Side-chain substitutions in an antibody Fv against silkworm TDRD12

The starting design was an antibody Fv modelled against a sequence from TDRD12, a putative ATP-dependent RNA helicase of Bombyx mori. Every structure and binding effect here was computed, and none was measured.

Target sequence: LSKPKICWSQNKNTVKLKILIAGIEDYKLKIEDRAVAFSANHCDVEYGFKLELYGVVDVNKSRHSNKGQYVLVTMTKLMCRNWLALT

Starting design: VH: QVQLVQSGAEVKKPGASVKVSCKAFGYTFTGHWMHWVRQAPGQGLEWVGWINPNEGYTLYAQKFQGRVTMTRDTSISTAYMELSRLRSDDTAVYYCARWEEDWQFGAFDVWGQGTMVTVSS VL: DIQMTQSPSSVSASVGDRVTIACRASQDISSYLNWYQQRPGKAPQLLIYASSSLQSGVPSRFSGSGSGTDFTLTINSLQPEDFATYYCQQEDFDPYTFGGGTKLEIK

The two are predicted to dock like this:
């Protein structure tokens, strides 16, 4: 199971995660209170990961989208403070 | 100054192919994705596809799948779009457009001047 | 694919008028919406990105608003050079798609 490259950024209210796979058509992404899981089958390669997040997110105010160059995950923090790390 | 300069107008017969070039100036060519957008006379804008010039990856709109090929030559900072098995409804102006992105927000900030491709018998 | 619907398809207005152009997405695209201006015979030019951010060099009489599915481009105090066709374009989901355009004509 291949792990795609990721990068992330934050402000006090949100954490944003870029999953750096270009041109995928389908993927599965699940956001939980303290975890995010990704999987996709792309060009006969299986990709996936699960991250245990540093803090707690509000699942109902979180979203994701396929931007073409990457998948963007926007997670709303439950507590409006900076995280020391993604995980 | 950032600029995209496209090849000149083409007149083609049905069934032929056309290859349009787009030369980039004033920026690092491999640092931005290149898209192609067409516009039939009197009509709106229609996305054709993109190429990642650094790695050569492409994605094409479903309508063009199997007829379009996008390539690039990084040594001369040039992107290409080739459309095969031309039909009269492929008559359009074809634009290359640079995708500029600020971490999460992107847009077509620079457009080529357009290349008119006329398909007629 | 996300469908982008612009309204109206055309509008006639006079210099000095205020004009509002609407764009609706078939699903929530957050603020991932751009506006372009195309003058006759010219390539499109970026006006607004991220729903409401003015591109460098664009006059302040242009403004954008909206989030989710409903977006608006407003032009205050129309100038002669503003008579053109305006396109919205979403960039939330690949493939990026354009609205059908709104032609702004001089009355």
């Amino acid at each position: 199971l291949s792990k795609p490259k990721i990068c992330w950024s934050q402000n006090k209210n949100t954490v944003k995660l870029k999953i750096l796979i270009a041109g995928i058509e389908d993927y599965k992404l699940k956001i939980e209170d303290r975890a995010v899981a990704f999987s996709a089958n792309h060009c006969d390669v299986e990709y996936g990961f699960k991250l245990e997040l540093y803090g707690v997110v509000d699942v109902n105010k979180s979203r994701h989208s396929n931007k073409g160059q990457y998948v963007l995950v926007t997670m709303t923090k439950l507590m409006c403070r900076n995280w020391l790390a993604l995980t | 100054q950032v600029q995209l300069v496209q090849s000149g107008a083409e007149v083609k017969k049905p069934g032929a192919s056309v290859k349009v070039s787009c030369k980039a100036f004033g920026y690092t060519f491999t640092g931005h994705w290149m898209h192609w957008v067409r516009q039939a006379p009197g009509q709106g804008l229609e996305w054709v596809g993109w190429i990642n010039p650094n790695e050569g990856y492409t994605l094409y709109a479903q309508k063009f799948q199997g007829r379009v090929t996008m390539t690039r030559d990084t040594s001369i900072s040039t992107a290409y779009m080739e459309l095969s098995r031309l039909r009269s409804d492929d008559t359009a102006v074809y634009y290359c457009a640079r995708w500029e992105e600020d971490w999460q927000f992107g847009a077509f900030d620079v457009w080529g001047q357009g290349t008119m491709v006329t398909v007629s018998s | 694919d996300i469908q982008m619907t612009q309204s109206p398809s055309s509008v006639s207005a006079s210099v000095g008028d205020r004009v509002t152009i609407a764009c609706r997405a078939s699903q929530d695209i957050s603020s991932y919406l751009n506006w372009y201006q195309q003058r006759p015979g010219k390539a499109p030019q970026l006006l607004i990105y991220a729903s409401s951010s003015l591109q460098s060099g664009v006059p302040s009489r242009f403004s954008g608003s909206g989030s989710g599915t409903d977006f608006t481009l407003t032009i205050n105090s129309l100038q002669p050079e503003d008579f053109a066709t305006y396109y919205c374009q979403q960039e939330d989901f690949d493939p990026y798609t354009f609205g059908g355009g709104t032609k702004l004509e001089i009355k």

Numbering is sequential along each chain, and antibody residues are marked heavy or light. In CDR-H3, heavy W103 lay across target C7, W8, S9, K16 and K18, while heavy Q104 hydrogen-bonded to target K16 and heavy E101 to target Y70. Heavy W33 and W50 met the target loops carrying A22, G23 and Q69. CDR-L3 followed the target from R63 to G68: light E91 and D92 formed salt bridges with target K67 and R63 respectively, and light D94 paired backbone to backbone with target N66.

Each mutant was built on the best design so far and compared with it.

1. Heavy W99Q made predicted binding far weaker and was dropped. This CDR-H3 tryptophan had only grazed target Q69, yet with glutamine the Fv could not be placed reliably. So slight a contact does not explain the loss; the large ring may have supported the shape of the loop.

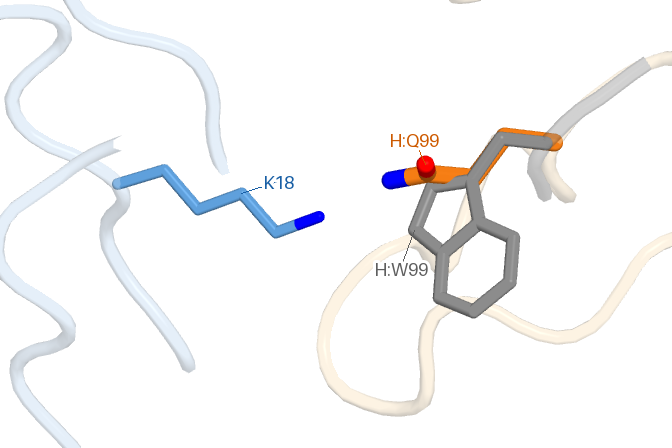
Heavy W99Q near target K18, with the old binder overlaid on the new pose, the old side chain in gray, the new in orange and the target in blue. Each close-up shows one of several predicted models, with close polar atoms joined by dashes; the text goes by what most predictions agree on, which may be fewer bonds.

2. Light E91Y gave stronger predicted binding and was kept. The glutamate in CDR-L3 had held target K67 through both a salt bridge and a backbone hydrogen bond. Tyrosine retained the backbone bond, and neighboring light D92 picked up a salt bridge to the same lysine. A charge at light position 91 was apparently unnecessary with another acid close by.

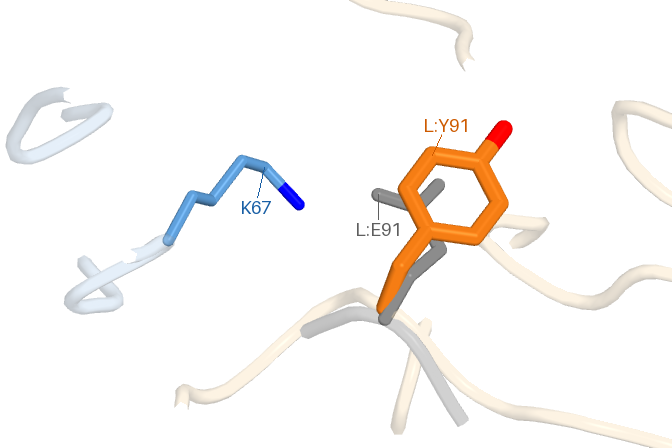
Light E91Y beside target K67.

3. Heavy W103Y was expected to hurt binding severely, so tryptophan stayed. It had covered target C7, W8, S9, K16 and K18 and made backbone hydrogen bonds with target K18 and Y70. The tyrosine mutant yielded no trustworthy model of the complex, leaving no new contacts from which to read a cause.

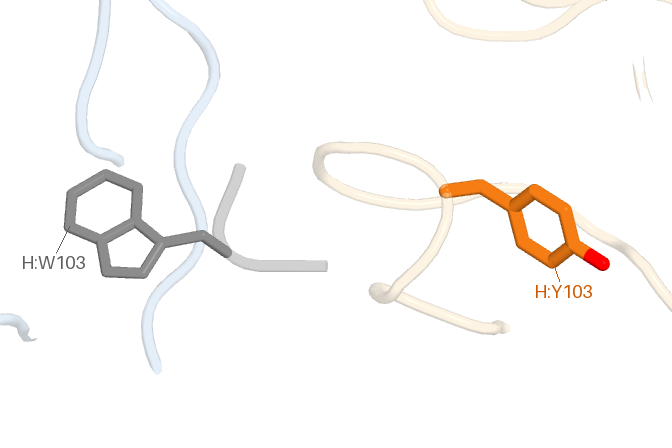
Heavy W103Y, with the old binder overlaid on the new pose and no target residue near enough to draw.

4. Heavy L59D left predicted binding about the same and was not adopted. The leucine, in CDR-H2, had just brushed target G23. Aspartate found no consistent partner, and the Fv sat differently on the target. There was probably little contact to lose, although the changed pose complicated the comparison.

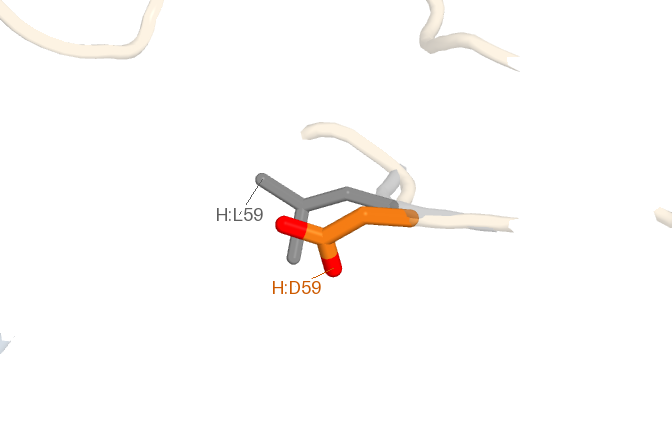
Heavy L59D, with the old binder superimposed on the new pose and no target residue within drawing range.

5. With heavy L59K, predicted binding was stronger, and the lysine was carried forward. Where leucine had reached only target G23, the longer side chain lightly touched target G23, I24 and E25. Attraction to the acidic E25 is a plausible reason, though no salt bridge appeared in this model and aspartate, in its different pose, had carried no penalty.

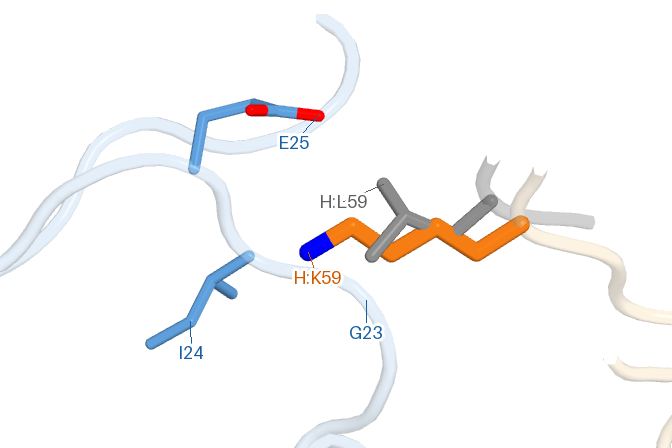
Heavy L59K alongside target G23, I24 and E25.

6. Light D94Y weakened predicted binding and was set aside. Like aspartate, tyrosine paired its backbone with that of target N66 and rested against target G68. Elsewhere, heavy W50 moved from target G23 to Q69, heavy W33 gained a hydrogen bond to target Q69, and heavy Y57 gained one to the backbone of target A22. Light Y96 lost its packing against target K67. These mixed changes offered no clear explanation.

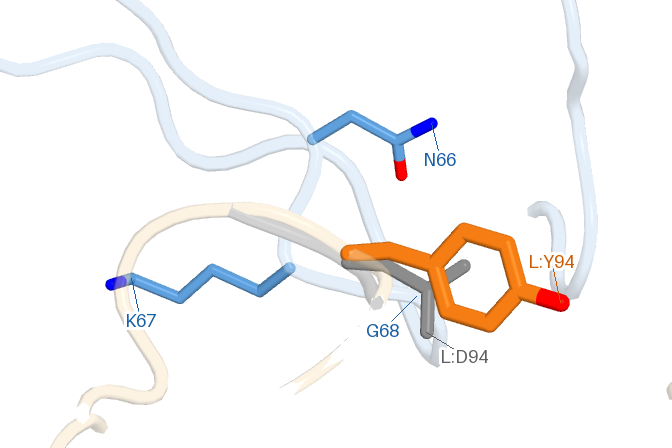
Light D94Y with target N66, K67 and G68.

7. Heavy W103F made little difference to predicted binding, and tryptophan was retained. Phenylalanine covered the same patch from target C7 to K18 and preserved both backbone hydrogen bonds. It gave up a contact with target L72, which heavy Q104 took over. A smaller ring therefore seemed sufficient, suggesting that tyrosine's trouble had come from its polar hydroxyl, although that mutant preceded heavy L59K.

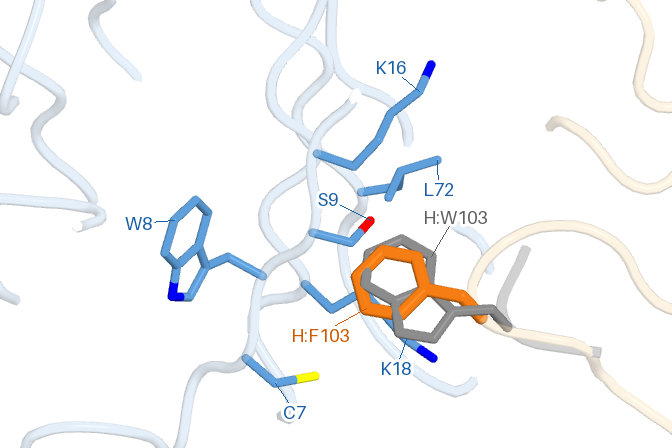
Heavy W103F among target C7, W8, S9, K16, K18 and L72.

8. Light D94F was expected to help binding and joined the best design so far. The backbone pairing with target N66 and the contact with target G68 persisted. Heavy K59 now formed a salt bridge with target E25, and heavy Y57 settled against target G23. Heavy W50 shifted and light Y96 lost packing just as with tyrosine, so those changes could not account for the opposite outcomes. The site may suit an aromatic ring but accommodate its added hydroxyl poorly.

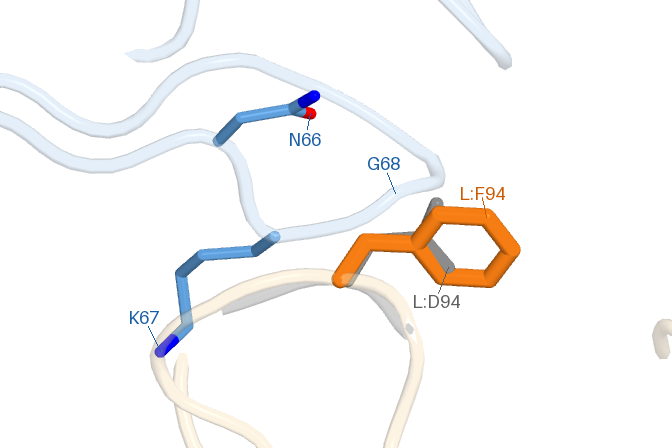
Light D94F next to target N66, K67 and G68.

9. Heavy Q104W led to much weaker predicted binding and was discarded. Glutamine had hydrogen-bonded to target K16, whereas tryptophan spread over target Q10, N11, T14 and K16. Next door, heavy W103 lost its backbone hydrogen bonds with target K18 and Y70 and made one with K16 instead. The bulky ring appeared to reach new surface at the cost of pulling CDR-H3 out of position.

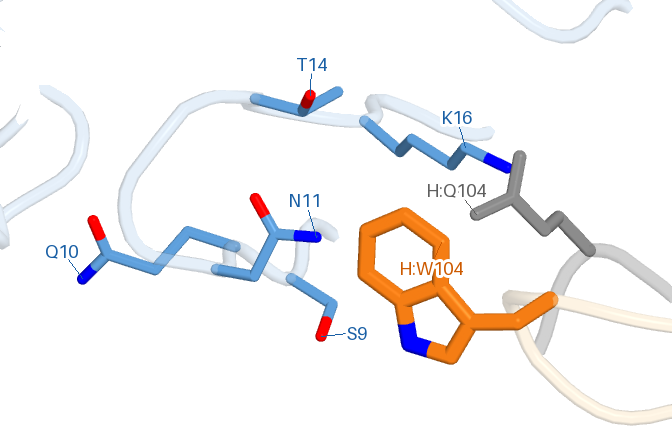
Heavy Q104W with target S9, Q10, N11, T14 and K16, the old binder overlaid on the new pose.

10. After light D92Y, predicted binding was far weaker, so aspartate remained. It had formed salt bridges with target R63 and K67 and held target S65 through side-chain and backbone hydrogen bonds. The mutant's position on the target was too uncertain to interpret. Replacing a compact acid between two basic residues with a large neutral ring probably spoiled both charge pairing and fit.

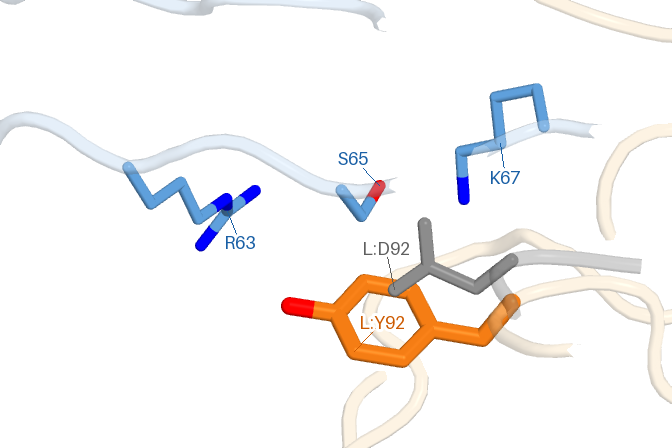
Light D92Y with target R63, S65 and K67.

11. Heavy Q104D strengthened predicted binding slightly and was kept. Glutamine's hydrogen bond to target K16 became a salt bridge, and aspartate lay against target L72 as well as the lysine. A short acid seemed to suit this spot, perhaps gaining only a little because glutamine had already supplied a polar partner.

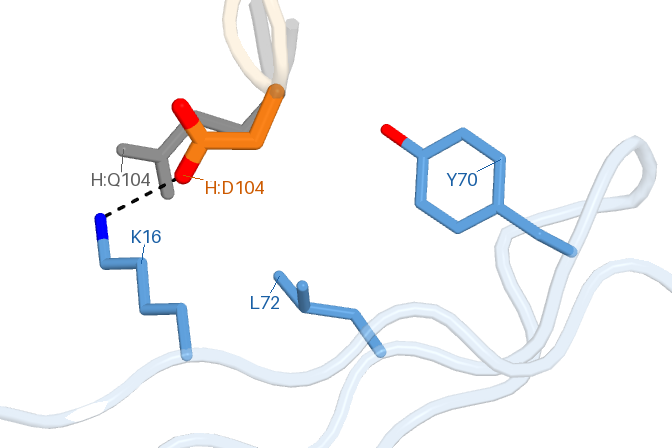
Heavy Q104D near target K16, Y70 and L72.

12. Light F93M was roughly neutral for predicted binding and was not carried forward. Phenylalanine had rested on target S65, while flexible methionine only skimmed target N66. Light D92 lost its salt bridge to target K67, but heavy W50 regained target G23 and heavy E101 added a hydrogen bond to target Q69. The gains and losses may have cancelled.

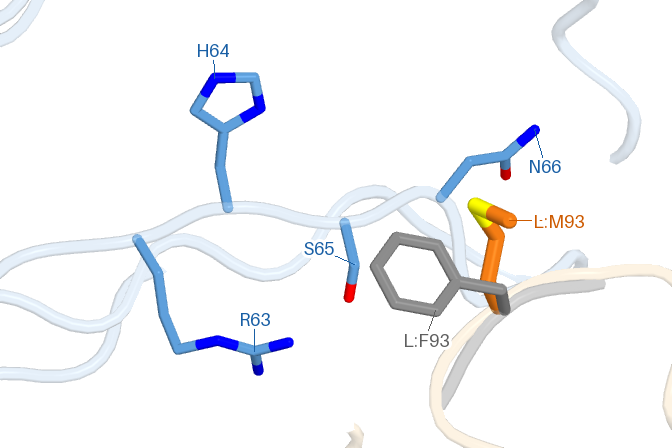
Light F93M beside target R63, H64, S65 and N66.

13. Light F93W produced stronger predicted binding and became part of the best design so far. Tryptophan covered both target S65 and N66, where phenylalanine had covered S65 alone, and light Y91 gained packing against target K67. The broader ring along this strand plausibly outweighed the loss of the salt bridge between light D92 and target K67.

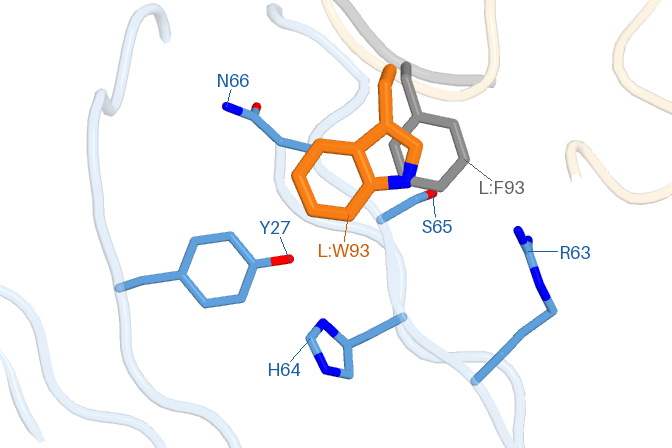
Light F93W with target Y27 and the stretch from R63 to N66.

14. Heavy W33Y was expected neither to help nor to hurt appreciably, and tryptophan stayed. This CDR-H1 residue had contacted target A22 and Q69, and tyrosine held on to Q69 alone. The alanine contact thus seemed dispensable, at least with an aromatic ring still facing the glutamine.

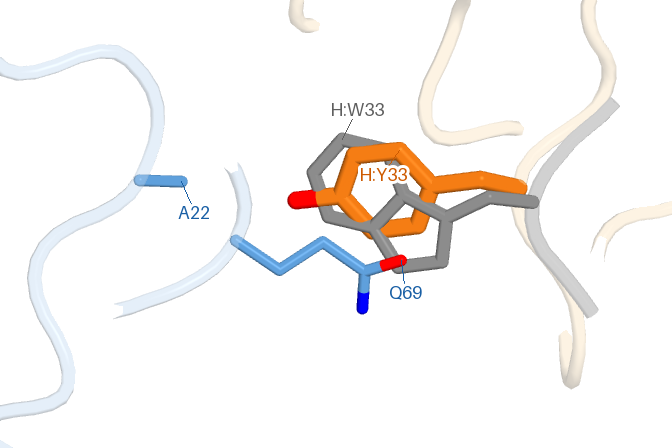
Heavy W33Y with target A22 and Q69.

15. With light D92Q, predicted binding was weaker, and the substitution was dropped. Glutamine preserved the hydrogen bonds with target S65 and added one to target K67, but being neutral it lost the salt bridge to target R63. Light D28 formed a salt bridge with that arginine instead, while heavy W103 lost its backbone bond with target Y70. Together with the tyrosine result, this suggested that light position 92 needed a negative charge of its own.

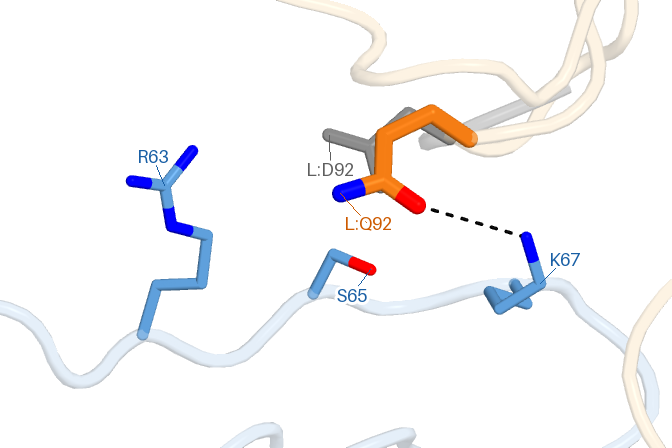
Light D92Q near target R63, S65 and K67.

16. Heavy W50H was expected to hurt binding greatly and was not kept. The CDR-H2 tryptophan had pressed against target G68 and Q69, whereas histidine scarcely reached Q69. New contacts elsewhere, including a hydrogen bond from heavy W33 to target Q69 and a salt bridge from light D92 to target K67, did not compensate. The smaller, more polar ring probably left this target loop poorly covered.

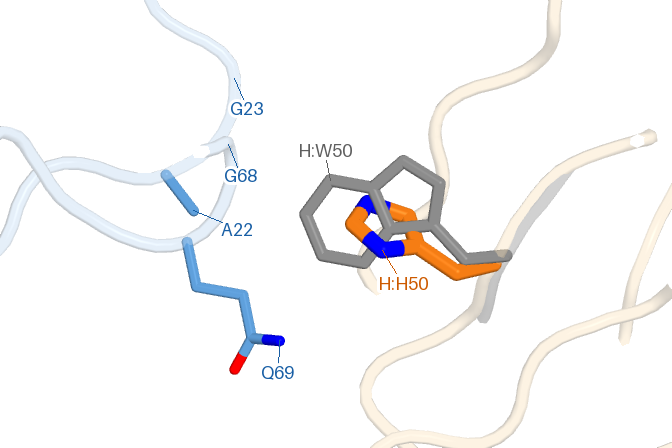
Heavy W50H with target A22, G23, G68 and Q69.

The best design overall combined heavy L59K and Q104D with light E91Y, F93W and D94F. Its predicted binding was far stronger than that of the starting design, and its interface was modelled with confidence.

Final design: VH: QVQLVQSGAEVKKPGASVKVSCKAFGYTFTGHWMHWVRQAPGQGLEWVGWINPNEGYTKYAQKFQGRVTMTRDTSISTAYMELSRLRSDDTAVYYCARWEEDWDFGAFDVWGQGTMVTVSS VL: DIQMTQSPSSVSASVGDRVTIACRASQDISSYLNWYQQRPGKAPQLLIYASSSLQSGVPSRFSGSGSGTDFTLTINSLQPEDFATYYCQQYDWFPYTFGGGTKLEIK

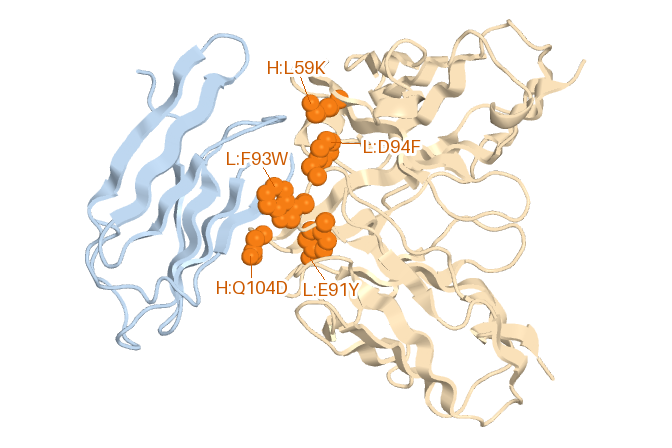
The whole final complex, with the target in pale blue, the binder in pale orange and the side chains that differ from the start as orange spheres.

For this target, the predictions favored aromatic packing combined with well-placed opposite charges. The main packing came from tryptophan or phenylalanine at heavy 103, over the target strands carrying C7 to S9, K16 and K18, and from tryptophan at heavy 50, against target G68 and Q69. Heavy 33 accepted tryptophan or tyrosine, and heavy 99 favored tryptophan over glutamine despite little direct contact. Along target S65 to G68, the preferred residues were tyrosine at light 91, tryptophan at light 93 and phenylalanine at light 94. The favored charges were aspartate at light 92 for target R63, lysine at heavy 59 for target E25 and, by a small margin, aspartate at heavy 104 for target K16.

The predictions argued against removing the acid at light 92, putting a bulky ring at heavy 104, or trading heavy W50 or W99 for smaller polar residues. They also disfavored tyrosine at heavy 103 and light 94, where phenylalanine, differing only by the hydroxyl, fared better.